The target was a MoaD/ThiS family protein from a Deltaproteobacteria bacterium.

Target sequence: MKSSESLGWSEGVGRPPMGVTKEEMLQVEVRLYATLRKYGPPGGEPSLVTLPSGATVALALETLKIPEDVAKVILVNGRHASPSDTLHQGDRLVLFPPVEGG

Starting nanobody sequence: QVQLVESGGGVVQAGGSLRLSCAASGSDFEKLNMAWYRQAPGNVRRLVAAIGSFRGSTNYEDSVRGRFTISRDNAENTVSLQMNSLKPEDTAIYYCNVLPTFYGGPPSGDSWGQGTQVTVSS

A model of the two together, with the target as the first chain:
């Protein structure tokens, strides 16, 4: 499974479990800032997270293992979002801590 | 590598209920995000419901939201799917498996069990 899977990820769609089509999965680009970067790759690069079609922001946070009690501002495609909001293929999910004083 | 055994399927009339169970072995079950999939005749296997290992967050396909409930029991290494208000279009072989994780997903999702048949008659 390993070799073709890694190449498939870089080509726009994560590899689903065998027998599950790409139409049933979506990819979300996740960008983490400041203290939240520790939940992403060590280089701090945007991450492509594979989720089932119909996934919400909450499932993305679960997959990234971001604790619910960690303060965070959630943006989807530049607009404020909540954990209950549905994600779609190609969405950009941005997470950062609330600003101090704010 | 996780090994999975599905059970609880059967024949039921529309409007009825069934509870599916998935017994897992061979890995740290409590650390895996788990899902139920289904495959109707002539179709590909599709995601039905998912449950996270971290906070237990759930996700459902639109056609089953409000009718199906996924749950997990880490002490018993099981994932369950309570199916209420069943419809003929819910007829399928149901499978459990791991859900892909952050970037690259866990490779343990390559092995499928035999599944459990659910048949909903009108």
């Amino acid at each position: 499974m390993k070799s073709s899977e890694s190449l498939g990820w870089s080509e726009g769609v994560g590899r689903p479990p065998m027998g599950v089509t790409k139409e049933e999965m979506l990819q979300v680009e996740v960008r983490l800032y400041a203290t939240l970067r520790k939940y992403g790759p060590p280089g701090g690069e945007p991450s492509l997270v594979t989720l089932p079609s119909g996934a919400t922001v909450a499932l993305a946070l679960e997959t990234l293992k971001i604790p619910e009690d960690v303060a965070k501002v959630i943006l989807v495609n530049g607009r404020h979002a909540s954990p209950s909001d549905t994600l779609h293929q190609g969405d950009r999910l941005v997470l950062f801590p609330p600003v101090e004083g704010g | 590598q996780v090994q999975l055994v599905e059970s609880g399927g059967g024949v039921v009339q529309a409007g009825g209920s069934l509870r599916l169970s998935c017994a897992a072995s061979g890995s740290d079950f409590e650390k895996l995000n788990m899902a139920w999939y289904r495959q109707a005749p002539g179709n590909v296997r599709r995601l039905v419901a998912a449950i996270g290992s971290f906070r237990g967050s759930t996700n459902y396909e639109d056609s089953v939201r409000g009718r199906f409930t996924i749950s997990r029991d880490n002490a018993e290494n099981t994932v369950s799917l309570q199916m209420n208000s069943l419809k003929p279009e819910d007829t399928a072989i149901y499978y459990c498996n791991v859900l892909p994780t952050f970037y690259g997903g866990p490779p343990s999702g390559d092995s499928w069990g035999q599944g459990t048949q659910v048949t909903v008659s009108s």

Every structure and every effect on binding described here was computed by a prediction model, and none was measured.

The first variant carried F54I in the binder's CDR2 loop (numbering is sequential along each chain). The starting design, which served as the reference, had no reliable placement on the target, so F54 had no assignable contacts. The model suggested that the mutation hindered recognition. Placement remained uncertain, leaving no structural explanation.

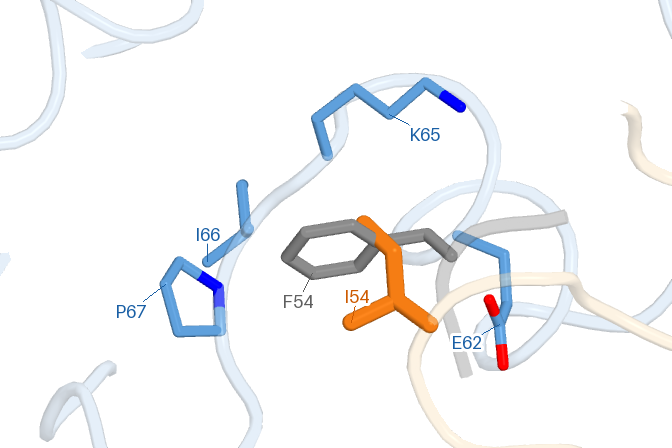
F54I is shown with the old side chain in gray, the new one in orange, and target E62, K65, I66 and P67 in blue. Each close-up shows one of several predicted models, with close polar atoms joined by dashes; the text counts only contacts that most of the models share.

S53R and N59T in CDR2 came with T101A in CDR3, again at positions without known partners. Together they were predicted to be unfavorable to binding. The model still could not settle on an interface.

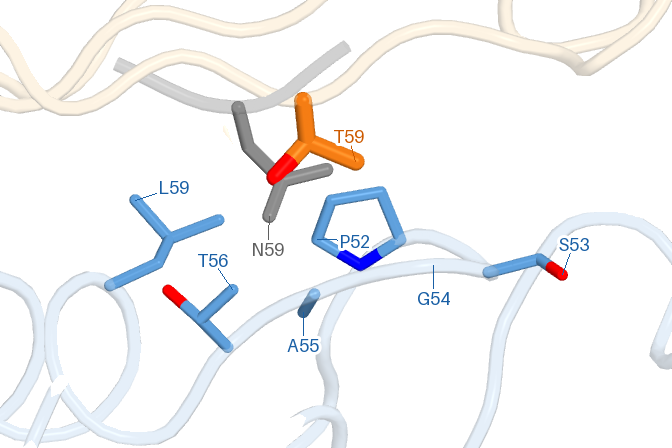
N59T is shown with target P52 through T56 and L59.

G104D gave a flexible CDR3 position an acidic side chain. Predicted binding deteriorated relative to the reference, with no dependable contacts to say why.

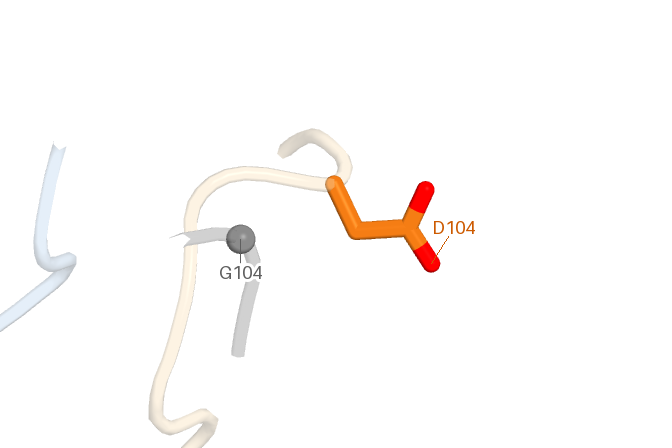
G104D is shown with the old binder laid onto the new pose and no target residue close enough to draw.

T101S, F102S and G109V shrank two CDR3 residues and enlarged a third. The model suggested that recognition was essentially unaffected. The binder's position stayed unresolved, and the starting design remained the reference.

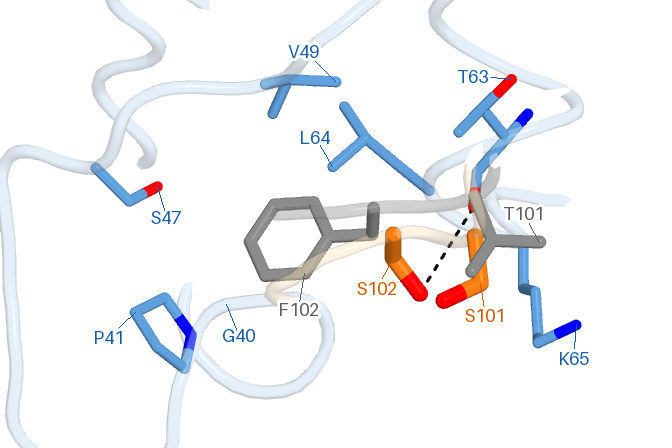
F102S and T101S are shown with target residues including V49, T63, L64 and K65.

S57V replaced a polar CDR2 serine, whose contacts were unknown, with a branched hydrophobic residue. It appeared favorable to predicted binding, and this variant became the reference. The binder now had a defined pose, with V57 resting against A58, L59 and E62 of a target helix and hydrogen bonding to E62 through its backbone. Valine probably supplied a compact nonpolar surface that helped seat the loop.

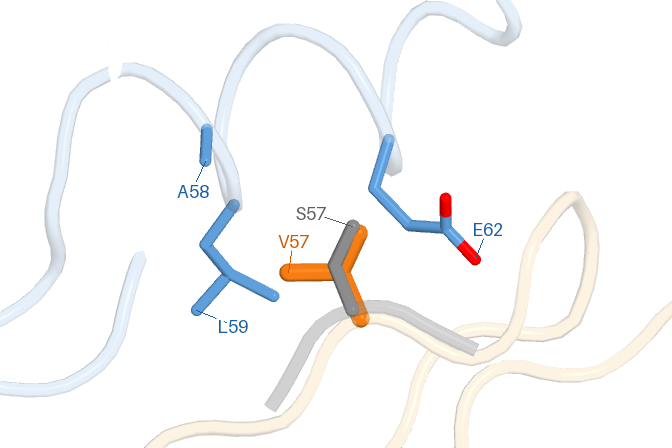
S57V is shown with target A58, L59 and E62.

The next variant combined F54M, R55N and P106L. Binder F54 had lain against target E62, K65, I66 and P67, R55 had formed salt bridges with E62 and E68, and P106 in CDR3 had lacked a steady partner. Predicted binding held steady, and the reference was kept. The pose shifted and the salt bridges disappeared, while L106 reached target P17. Both CDR2 positions retained backbone hydrogen bonds to E62, which may have mattered more than the charge.

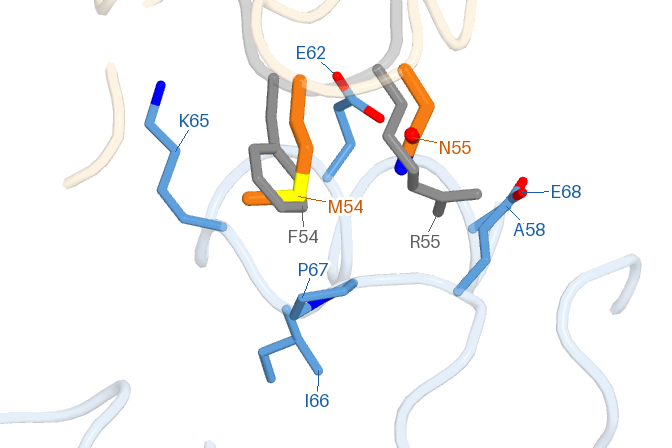
F54M and R55N are shown with target A58, E62 and K65 through E68.

N33L in CDR1 was tried with F54Y and N59L. Binder N33 had grazed target T63, F54 had covered the patch around P67, and N59 had touched A55 and L59 while hydrogen bonding to the T56 backbone. The model suggested no real change in recognition, so none was adopted. Y54 kept part of the patch. The new leucine at 59 lost the hydrogen bond but added contact with target P52 and G54, perhaps an even trade.

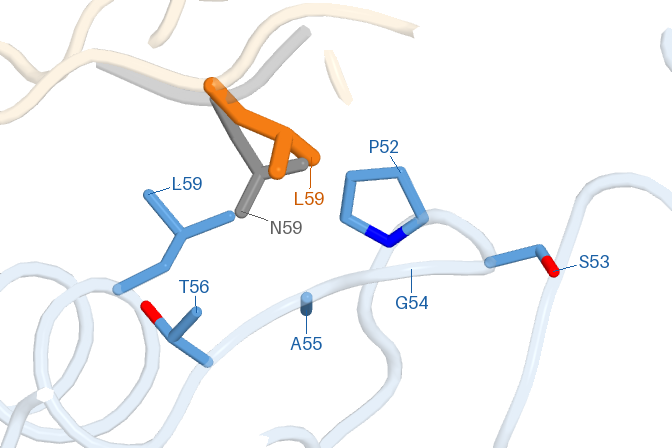
Binder N59L is shown with target P52 through T56 and L59.

G52S, R55E and P106G altered a glycine that brushed target E62, the arginine paired with E62 and E68, and an unengaged proline. The combination was predicted to be strongly unfavorable, and no reliable pose survived. Since neutral asparagine had been tolerated at 55, repulsion between the new glutamate and the acidic target was a plausible cause, though the other mutations could have contributed.

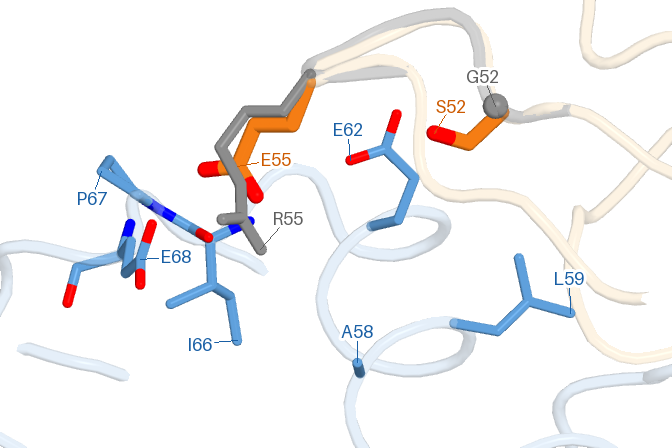
R55E and G52S are laid onto the earlier design's pose, with target residues including E62, P67 and E68.

N33L returned alongside F102N and G105K. Binder N33 had grazed target T63, F102 had leaned on V49 and L64, and G105 had made no lasting contact. Computed binding stayed level, leaving the reference unchanged. N102 only skimmed target L48, while L33 sat more closely against T63, possibly offsetting the loss of the ring.

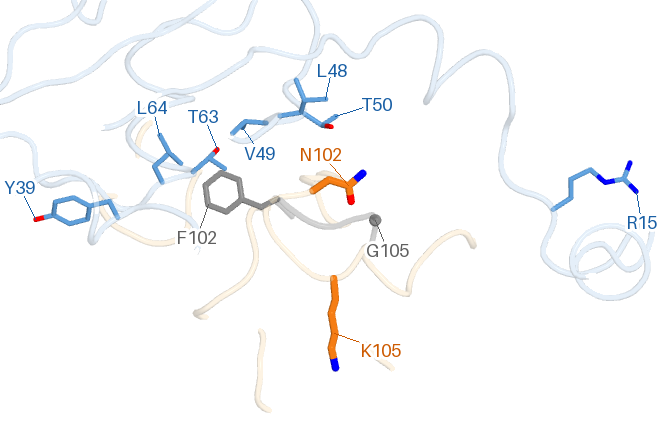
F102N and G105K are shown with target residues including L48, V49, T63 and L64.

L99F, Y103P and G105K all fell in CDR3. Neither L99 nor G105 had engaged the target consistently, and Y103 had only brushed its V13 and P41. The model suggested greatly enhanced recognition, and all three mutations entered the reference. In a shifted pose, F99 nestled against target M25, L51, P52 and L59, while P103 and K105 had no steady partners. Covering that hydrophobic patch with a ring was the likeliest benefit, although proline may also have shaped the loop, and neither change was tested alone.

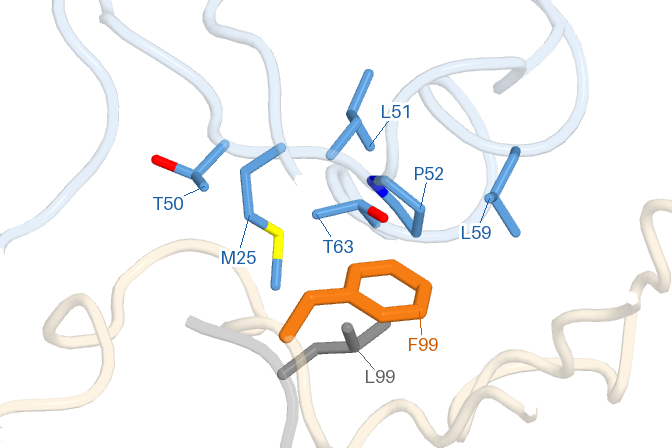
L99F is shown with target M25, T50, L51, P52, L59 and T63.

G104A added a methyl group to a CDR3 residue without stable contacts. It seemed inconsequential for predicted binding and was not kept. Alanine just reached target L48, apparently too lightly to matter.

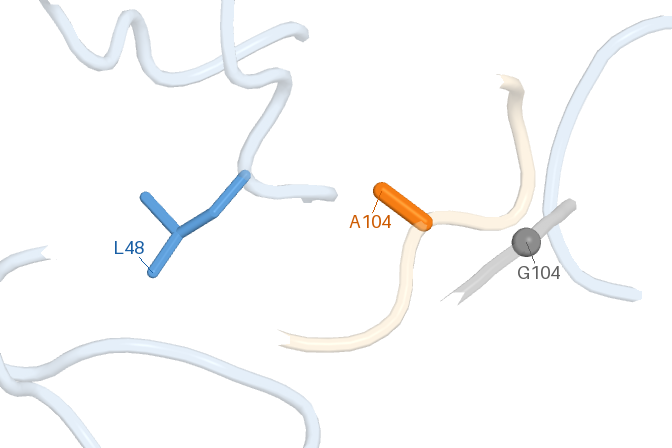
G104A is shown with target L48.

R55M, V57Y and F102W followed. Binder R55 had touched target E62 and P67, V57 had touched A58 and E62, and F102 had spanned G40, P41, S47, T63 and L64. Predicted binding deteriorated sharply. M55 and W102 remained well engaged, but Y57 lacked valine's backbone hydrogen bond to E62, and neighboring CDR2 residues lost contacts. Tyrosine may have been too bulky beside the helix, though its effect was not isolated.

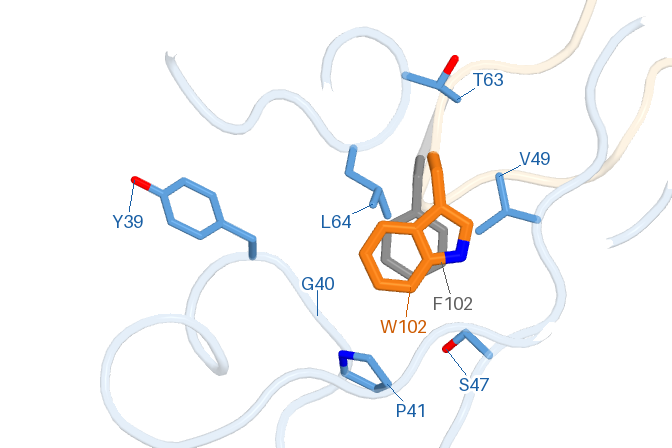
F102W is shown with target residues including P41, S47, V49, T63 and L64.

T101Q, F102S and P106M changed a threonine that grazed target T63, the same broadly contacting phenylalanine, and a proline resting on target P17. The model suggested enhanced recognition, and this variant became the reference. Q101 made a backbone hydrogen bond with target K65, M106 reached W9 as well as P17, and S102 only skimmed T63. Binder G104 also gained a backbone-to-backbone hydrogen bond with target L48, and P107 met P17 and M25. A better fit along the loop probably outweighed the lost aromatic contacts.

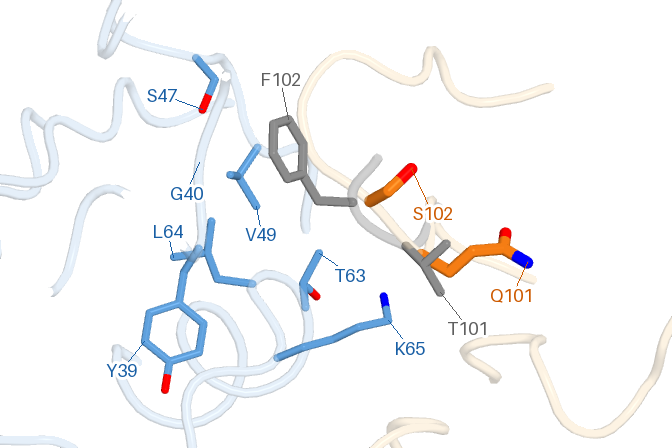
F102S and T101Q are shown with target residues including V49, T63, L64 and K65.

F54P replaced the CDR2 residue that covered target K65, I66 and P67 and hydrogen bonded to E62 through its backbone. It was predicted to be highly unfavorable, and the binder could no longer be placed reliably. Proline lacks an amide hydrogen and restricts the backbone, so it probably disrupted the loop's hold on E62 besides removing the aromatic ring.

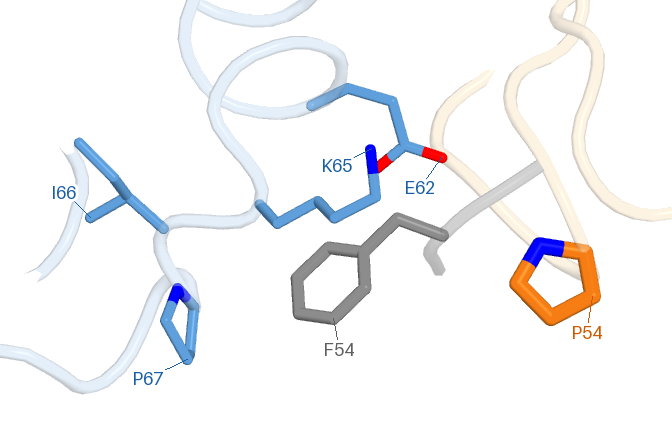
F54P is laid onto the earlier design's pose, with target E62, K65, I66 and P67.

N59G, F99D and S102T came next. Binder N59 had hydrogen bonded to target G54 and T56, F99 had covered L51, P52 and L59, and S102 had skimmed T63. Computed binding fell steeply, with no trustworthy pose. Placing a charge against the hydrophobic patch was probably costly, as was removing the asparagine side chain.

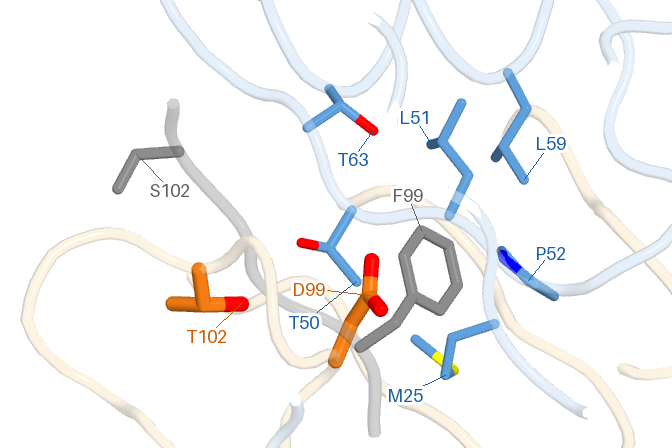
F99D and S102T are shown with target M25, T50, L51, P52, L59 and T63.

N59I, Q101R and P103M changed that same asparagine, the glutamine bonded to target K65, and a proline now resting on target V49 and L64. The model suggested severely hindered recognition. The pose shifted, I59 kept nonpolar contact but no hydrogen bonds, and R101 and M103 scarcely reached the target. Binder G104 also lost its bond to target L48, suggesting that CDR3 had been unseated.

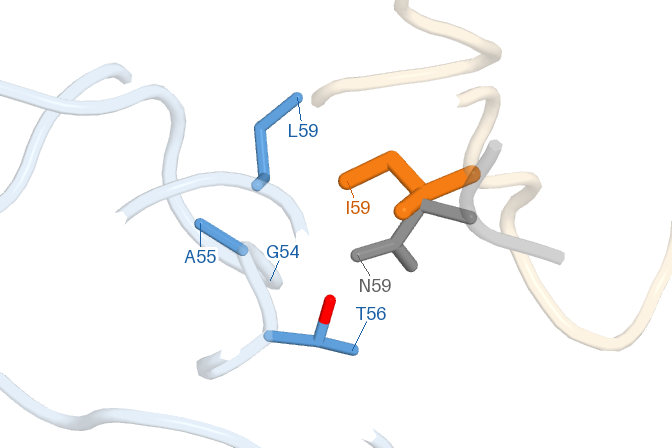
Binder N59I is shown with target G54, A55, T56 and L59.

N59H, Q101S and S108W revisited both hydrogen-bonding positions and enlarged a CDR3 serine that brushed target V20. The set appeared unfavorable to predicted binding. S101 preserved the bond to target K65, but H59 kept only its bond to G54, losing those to T56. W108 met target P17, V20 and M25 while binder P107 lost contacts, so tryptophan may partly have displaced its neighbor.

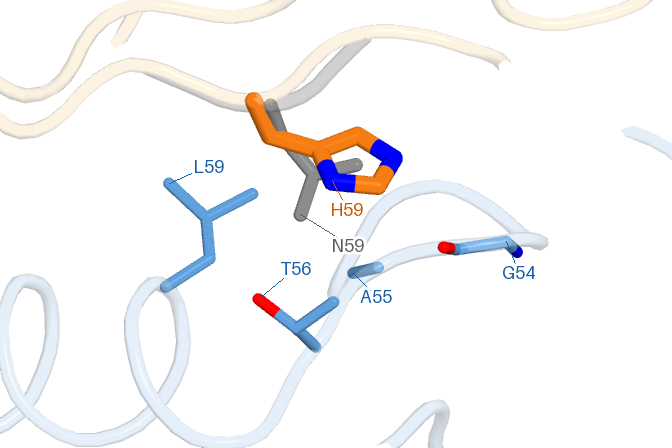
Binder N59H is shown with target G54, A55, T56 and L59.

F54Q, F99Y and S102A altered the rings lying against the target's P67 and L51 patches, along with the serine near its T63. Predicted binding deteriorated greatly. The pose moved, and none of the new residues held a steady contact. Added polarity at two largely nonpolar sites was a plausible cause, although the individual effects could not be separated.

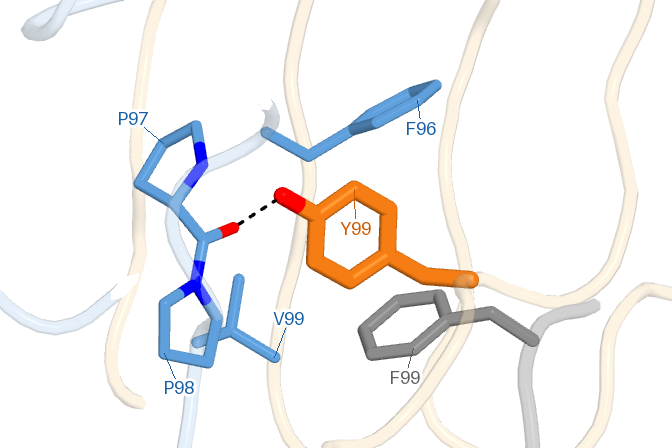
Binder F99Y is shown with target F96, P97, P98 and V99, with the old binder laid onto the new pose.

P100N, G104L and K105Y were combined in CDR3. Binder P100 had rested on target T50, G104 had bonded to the L48 backbone, and K105 had grazed T50. The model suggested that the mutations hindered recognition. N100 and Y105 made only glancing contacts, and hydrogen bonds to target L48, T63 and K65 disappeared. Proline and glycine had probably supported a loop shape that their replacements held less well.

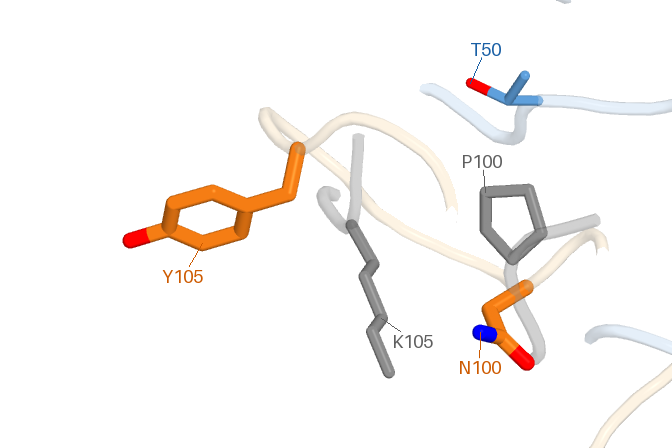
P100N and K105Y are shown with target T50.

The best design overall carried S57V, L99F, T101Q, F102S, Y103P, G105K and P106M. It had a confidently modelled interface and was predicted to bind far better than the start.

Final sequence: QVQLVESGGGVVQAGGSLRLSCAASGSDFEKLNMAWYRQAPGNVRRLVAAIGSFRGVTNYEDSVRGRFTISRDNAENTVSLQMNSLKPEDTAIYYCNVFPQSPGKMPSGDSWGQGTQVTVSS

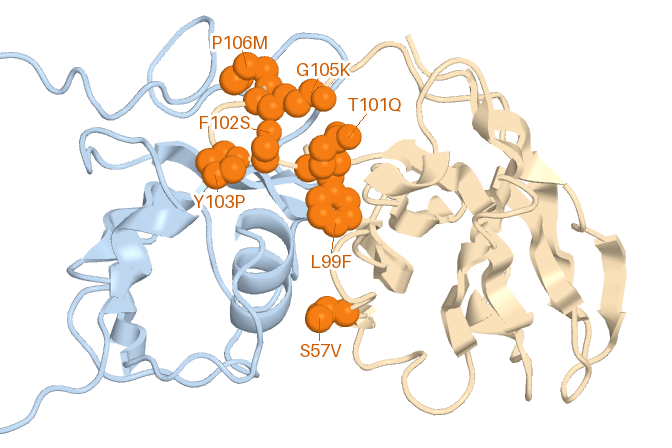
The final complex is shown with the target in pale blue, the binder in pale orange, and side chains that differ from the start as orange spheres.

The predictions favored a CDR2 whose backbone, from 53 to 57, hydrogen bonded to target E62, with a compact hydrophobic valine at 57 and a large, mostly nonpolar residue at 54. Asparagine at binder 59 suited target G54 and T56, although leucine was tolerated in an earlier combination. In CDR3 they favored phenylalanine at 99 against target L51, P52 and L59, within a loop containing P100, Q101, a small S102, P103 and G104, followed by nonpolar M106 and P107 near target W9 and P17. Binder framework residues Y37, R45 and W112 added contacts with target E24.

The predictions argued against proline at binder 54. Less certainly, because these mutations came in groups, they also disfavored glutamine at 54, negative charge at 55, a bulky ring at 57, added polarity at 99, and large replacements for P103 or G104.